# Side-chain replacements in a minibinder against RcsC

The site on sensor histidine kinase RcsC, from an unclassified Methanosarcinaceae, posed a mixed chemical problem. Its helices and an adjoining loop presented nonpolar side chains among acidic and basic ones, so a binder had to cover a greasy surface while accommodating nearby charges.

Target sequence, possibly one domain of the protein: MCGIDLGGLIFLGKILLVEDNSMNRELVKDILETFDCDVVGVEDGFKALSLIEKNEFDLILIDINLPKMNGVELAQKIRNSGYKYGKLVALTANECTLSGQRFQDVGFDGHIQKPFQINDFRKKVEKYLS

Starting 67-residue minibinder: SEEEIDEEIERELERMLEAGNEQFEAVQRLMDRRPGGKFTLRVRALFREFLRRARELDEAAPAAARQ

A model of the two together, with the target as the first chain:
């Protein structure tokens, strides 16, 4: 028997969403929950760092434009903390960081560009969760 | 104005529900113009209904193929 899934449930994954805009945070959470993901949303990087100390996430979605600690800084702190679970993916209006660096060179496994179509967003998240 | 943006968000969501429209980008751009804004109960209800219908159509396609 290939792979016994003790839960028997088909969940795409447990996701940490870091987004300070409350409308965008609720939007993304609603989309992901519609696809059977377990989503924890936080508004800043300090709360995100606290959560990863005690939790494992299959995917961490990080908006680059966060107050106090921007998303690139957050990703670097997560990598430097020794956290090694799942993927880190940037949510951004840009194709690279503000300084022109590739996202994978600053700690991300990839990025999802805003604005997005719901189906395209679903496909990208599914890839990062697989 | 912020009120006008919120009204336009509602209109776009209502239009999406009525037509089954996938052009969600307009709503996202309007929401970006509202930093610190929050969903009204009406906007949240409209969006959740759109997602519920979208999920049901996606699930029904594989089931419909079995029939």
């Amino acid at each position: 028997m290939c792979g016994i899934d003790l839960g028997g449930l088909i969940f795409l994954g447990k996701i940490l969403l870091v987004e300070d805009n409350s409308m965008n945070r609720e939007l993304v959470k609603d989309i992901l929950e519609t696809f059977d993901c377990d989503v924890v949303g936080v508004e800043d990087g300090f709360k995100a760092l606290s959560l990863i100390e005690k939790n494992e996430f299959d995917l961490i979605l990080i908006d680059i434009n966060l107050p106090k600690m921007n998303g690139v800084e957050l990703a670097q702190k997560i990598r430097n903390s020794g956290y090694k679970y799942g993927k880190l993916v940037a949510l951004t209006a840009n194709e690279c960081t503000l300084s022109g660096q590739r996202f994978q060179d600053v700690g991300f496994d990839g990025h999802i560009q805003k604005p997005f179509q719901i189906n395209d967003f679903r496909k990208k998240v599914e890839k990062y969760l697989s | 104005s912020e009120e006008e943006i919120d009204e336009e968000i509602e209109r776009e969501l209502e239009r999406m529900l009525e037509a089954g429209n996938e052009q969600f980008e307009a709503v996202q751009r309007l929401m970006d113009r509202r930093p610190g804004g929050k969903f009204t109960l009406r906007v949240r209800a409209l969006f959740r209904e759109f997602l519920r219908r979208a999920r049901e159509l996606d699930e029904a396609a594989p089931a419909a193929a079995r029939q």

Structures and outcomes alike were computed, and nothing was measured in a laboratory. Each variant was made from, and compared with, the best design so far, called the reference. All replacements were in the binder, and target residues are marked as such.

## E25W, G37V and F39W

E25 in helix 2 touched target P115. In the following loop, the G37 backbone hydrogen-bonded to target S22, and F39 lay against target M23, E26 and L27. Predicted binding was far weaker, and no reliable arrangement emerged. Added bulk or lost glycine flexibility may have disturbed the loop.

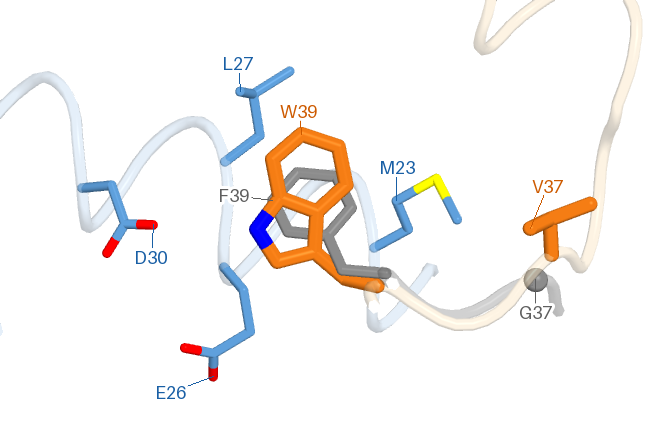
F39W and G37V near target M23, E26, L27 and D30, with old side chains gray, new ones orange and target residues blue. Only one of the repeated predictions is pictured each time, with dashes for its possible hydrogen bonds; the text follows the consensus of the predictions, so the two can differ.

## E25Q and D32N

E25 rested on target P115, and D32, also in helix 2, hydrogen-bonded to target N24. Predicted binding was essentially unchanged. Both amides preserved these contacts, suggesting that neither charge was needed.

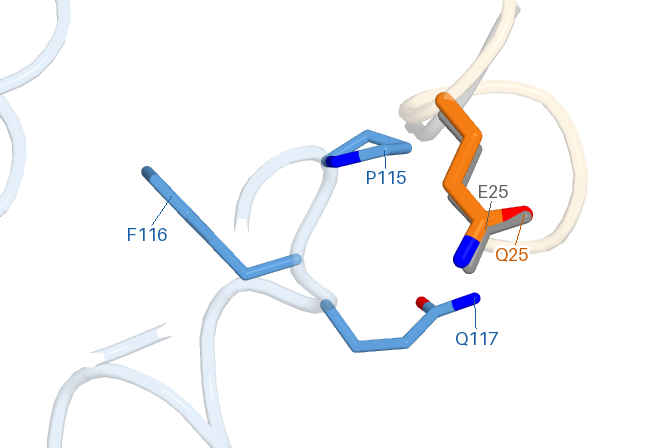
E25Q beside target P115, F116 and Q117.

## E22S and G37K

Loop residue E22 grazed target Q117 and N119, while G37 bonded to target S22. The variant greatly underperformed in silico and could not be placed reliably. Losing glycine, which allows unusual backbone angles, was again a possible cause.

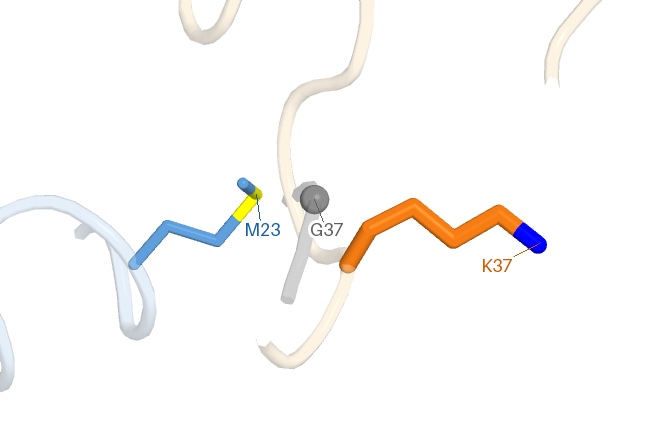
G37K near target M23.

## K38T, R48K and L51F

Loop residue K38 brushed target S22 and M23. In helix 3, R48 formed a salt bridge with target D30, and L51 contacted target D30, I31 and T34. Predicted binding was weaker, with no dependable structure to explain why.

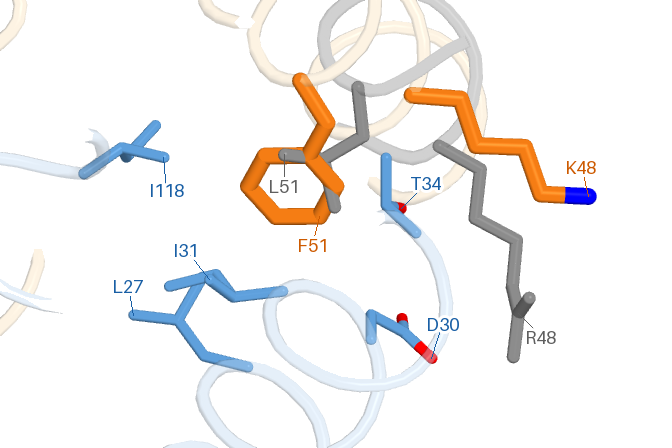
L51F and R48K near target L27, D30, I31, T34 and I118.

## E22D, F39L and P62E

E22 only skimmed target Q117 and N119, F39 covered target M23, E26 and L27, and P62 in helix 3 had no steady partner. This variant far outperformed the start in silico and became the reference.

D22 nestled against target Q117 and I118 and hydrogen-bonded to the target backbone at I118 and N119. L39 retained target M23 and L27, and E62 remained free. Binder F24 gained target I31 and F116, while D32 lost its hydrogen bond. The shorter acid may have allowed closer seating, and removing proline may have steadied helix 3, but no replacement was tested alone.

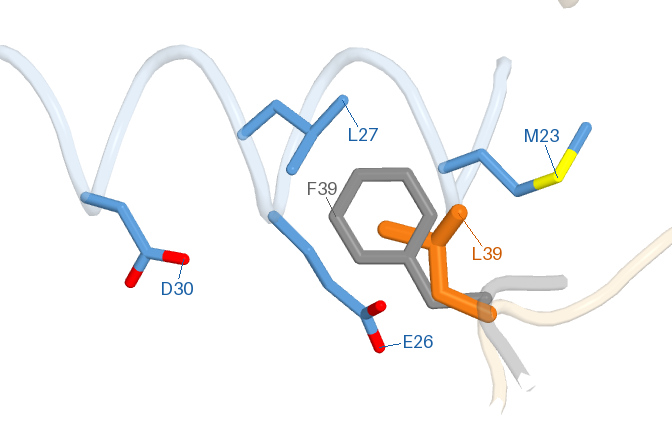
F39L beside target M23, E26, L27 and D30.

## F24V, L39M and R48N

F24 in helix 2 sat among target L27, I31, F116 and I118, L39 touched target M23 and L27, and R48 paired with target D30. Predicted binding became much weaker. V24 kept only target F116 and I118, and N48 scarcely reached target D30, although M39 added target E26. Reduced nonpolar burial and the missing salt bridge were plausible causes.

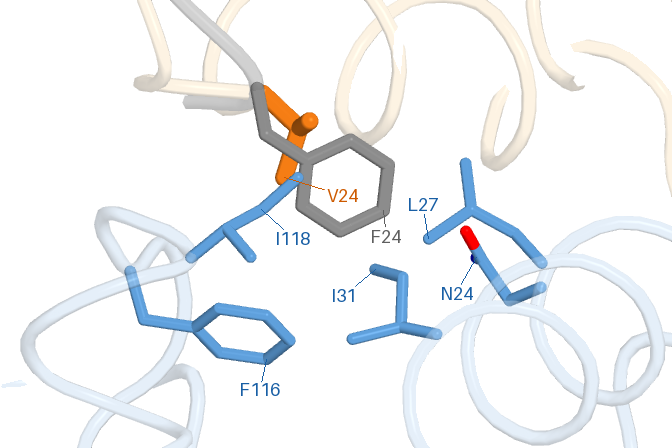
F24V among target N24, L27, I31, F116 and I118.

## E25P and L39E

E25 lay along target P115, F116 and Q117, and L39 met target M23 and L27. The variant roughly matched the reference in silico. P25 retained only target P115, and E39 had no steady contact, suggesting that packing at position 39 was dispensable.

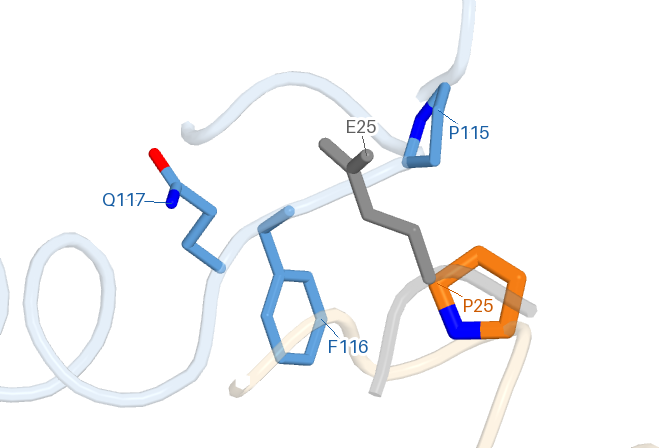
E25P beside target P115, F116 and Q117.

## R29Y, L39M and F50L

R29 in helix 2 grazed target P115, L39 touched target M23 and L27, and F50 in helix 3 leaned on target I118. Much weaker predicted binding followed. M39 added contact with target E26, but Y29 and L50 had no steady partners, and binder F24 lost target L27 and I31. The F50 ring may have supported that nonpolar cluster.

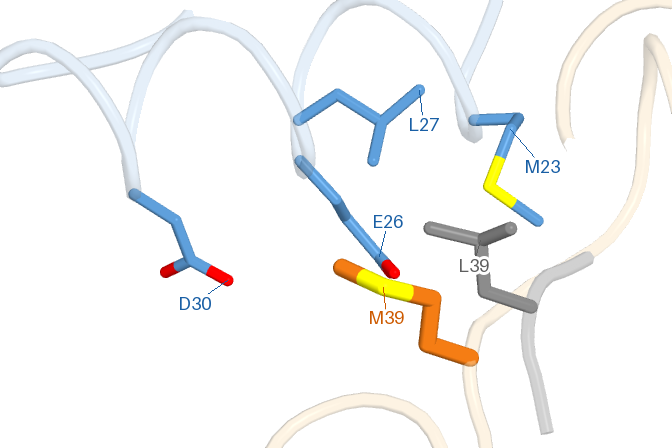
L39M near target M23, E26, L27 and D30.

## L41A and L46A

Neither leucine, both in helix 3, made steady contact with the target. Predicted binding was far stronger, and the variant became the reference. The alanines also stayed clear of the target, but binder D22 gained hydrogen bonds to target I118 and N119, and binder Q23 reached target Q117. Binder E25 and Q28 lost some contact with the target loop. The effect was presumably indirect, perhaps through altered packing of the binder's helices.

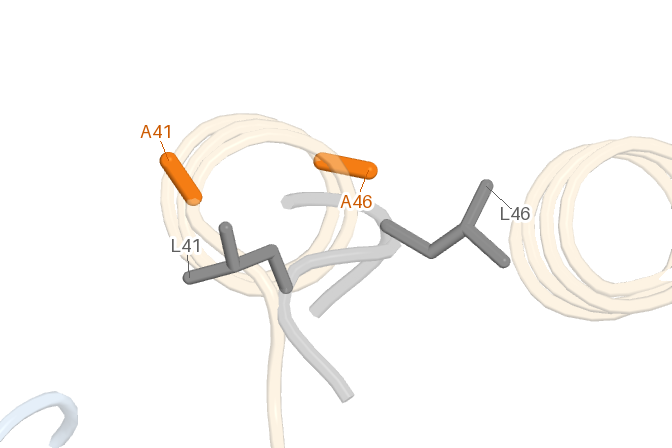
L41A and L46A, with no target residue near enough to draw.

## F24M, F47R and R48H

F24 contacted target L27, V28, I31, F116 and I118. F47 in helix 3 covered target L27, D30, I31 and I118, and R48 bridged to target D30 and E33. The variant underperformed in silico by a wide margin.

Both M24 and R47 lost target I31 and I118. R47 formed salt bridges with target E26 and D30, and H48 hydrogen-bonded to the latter. These polar contacts apparently could not compensate for the lost aromatic packing and R48 bridges.

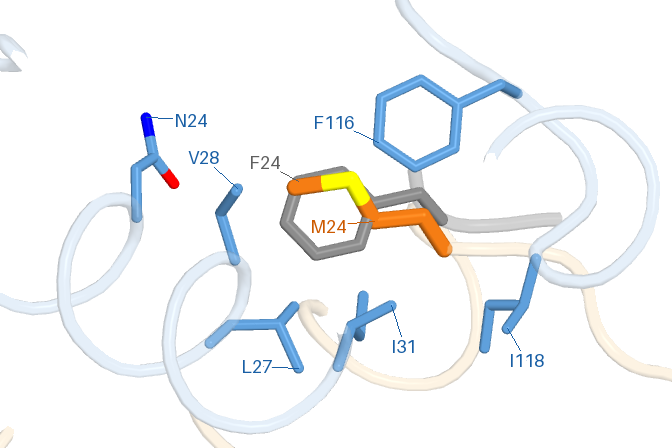
F24M among target N24, L27, V28, I31, F116 and I118.

## E25R and L39R

E25 touched target P115, and L39 rested on target M23 and L27. Predicted binding weakened. Those contacts persisted, and R39 even added salt bridges to target E26 and D30, so the contacts did not explain the decline.

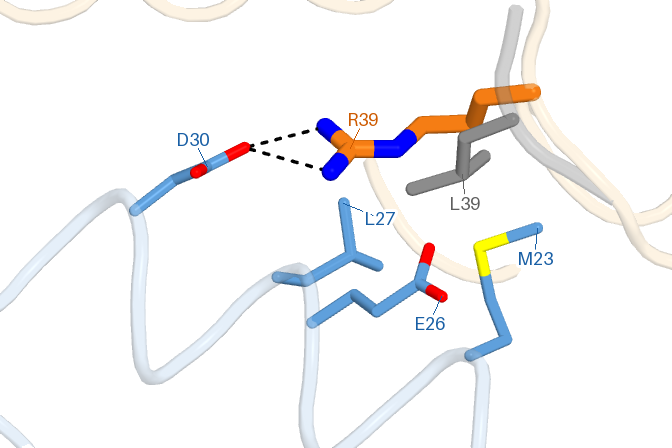
L39R beside target M23, E26, L27 and D30.

## Q28S and R44I

Q28 in helix 2 hydrogen-bonded to target N24, and R44 in helix 3 paired with target D30. In silico, the variant fell far below the reference, and its placement was uncertain. Serine may have been too short to keep the hydrogen bond, though the two replacements were not separated.

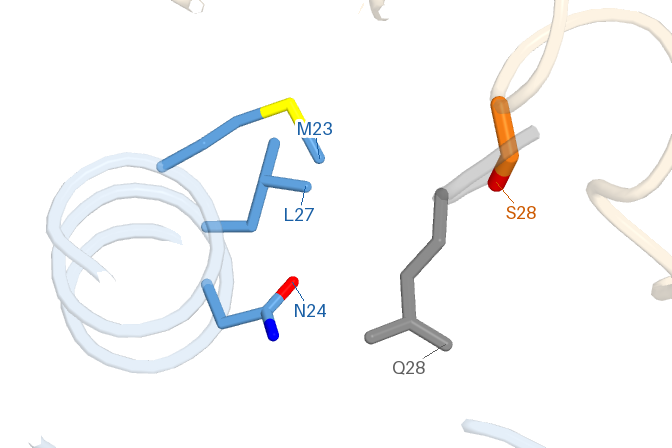
Q28S, laid onto the earlier design's pose, near target M23, N24 and L27.

## F24V and E62Y

F24 occupied the patch around target L27, I31 and I118, while E62 now formed a salt bridge with target K123. Predicted binding was far weaker. V24 held only target F116, and Y62 had no steady partner. This second loss with valine suggested that position 24 needed a large side chain, although the broken bridge may have contributed.

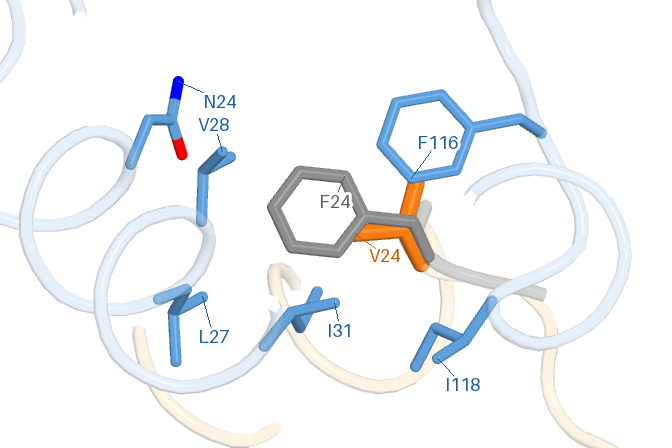
F24V near target N24, L27, V28, I31, F116 and I118.

## G37M, L39V and A54S

G37 brushed target M23, L39 contacted target M23 and L27, and the A54 backbone in helix 3 hydrogen-bonded to target N119. The variant underperformed heavily in silico and gave no trustworthy arrangement. As with the other G37 variants, the loop may have needed glycine.

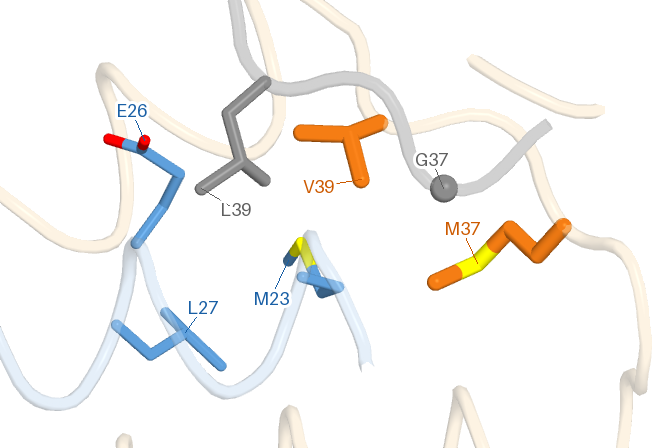
L39V and G37M near target M23, E26 and L27.

## D22L, Q23N and L51S

D22 hydrogen-bonded to target I118 and N119, its loop neighbor Q23 touched target Q117, and L51 met target I31, T34 and I118. Predicted binding changed little.

L22 kept the backbone-to-backbone bond with target I118, the N23 backbone bonded to target Q117, and S51 retained only target T34. Binder F50 gained contact with target I118. That packing and the backbone bonds may have offset the lost side-chain contacts.

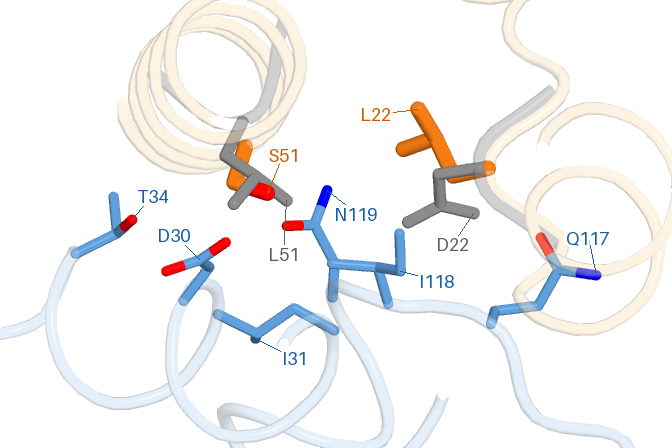
D22L and L51S near target D30, I31, T34, Q117, I118 and N119.

## D32E and R44D

D32 lay against target M23, and R44 bridged to target D30. The variant performed about as well as the reference in silico. E32 scarcely reached target M23, and D44 sat near the like charges of target E26 and D30. The R44 bridge thus seemed dispensable, making Q28S the likelier cause of the loss seen alongside R44I.

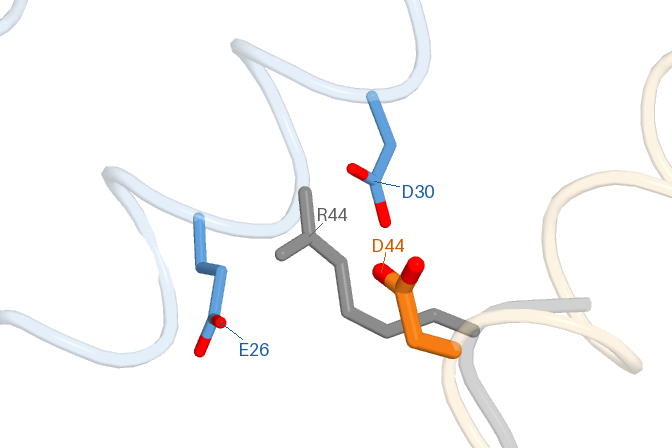
R44D beside target E26 and D30.

## Q23N, E25S and D58E

Q23 touched target Q117, E25 touched target P115, and D58 in helix 3 formed salt bridges with target R122 and K123. Predicted binding held steady. N23 bonded through its backbone to target Q117, S25 grazed target P115, and E58 traded the bridges for a hydrogen bond to target N119. These polar contacts appeared exchangeable.

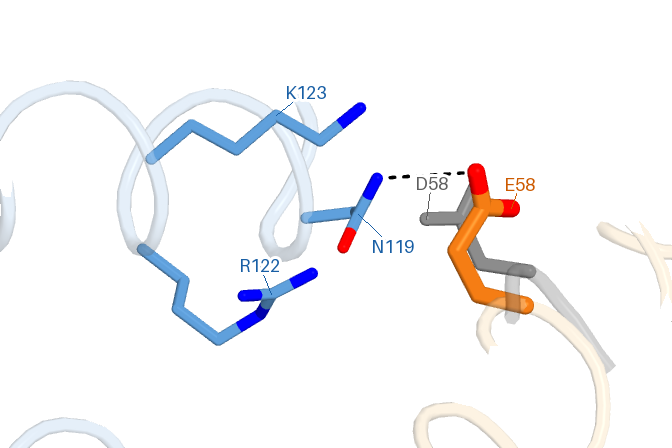
D58E near target N119, R122 and K123.

## The design with E22D, F39L, L41A, L46A and P62E

The best design overall carried these five replacements and far outperformed the start in silico.

Final sequence: SEEEIDEEIERELERMLEAGNDQFEAVQRLMDRRPGGKLTARVRAAFREFLRRARELDEAAEAAARQ

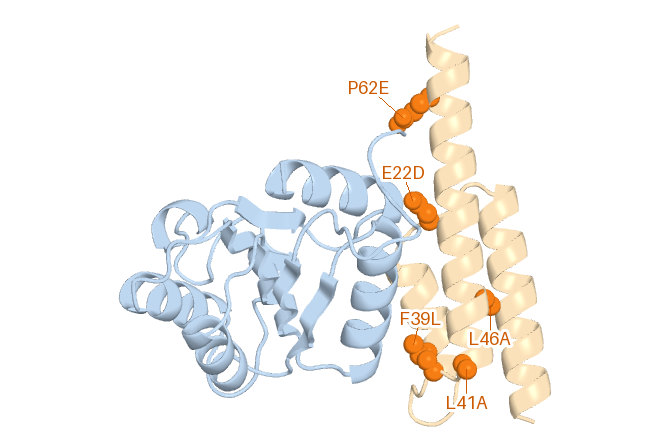
The final complex, with the target pale blue, the binder pale orange and side chains differing from the start as orange spheres.

The predictions favored aromatic side chains at binder positions 24 and 47, covering the nonpolar patch around target L27, I31 and I118, probably supported by binder F50. Backbone hydrogen bonds from positions 22 and 24 secured the target at I118 and F116. They also favored keeping binder G37 in the loop, Q28 opposite target N24 and R48 opposite target D30 and E33, with alanines at positions 41 and 46 away from the interface. Because replacements always came in groups, these assignments remained inferences.

Binder positions 22, 23, 25, 32, 44, 51 and 58 each tolerated at least one alternative. Position 39 accepted leucine or glutamate, whereas variants with tryptophan, methionine, arginine or valine there underperformed in silico. The predictions argued against removing the central aromatic rings, replacing the loop glycine or counting on extra salt bridges to make up for lost nonpolar packing.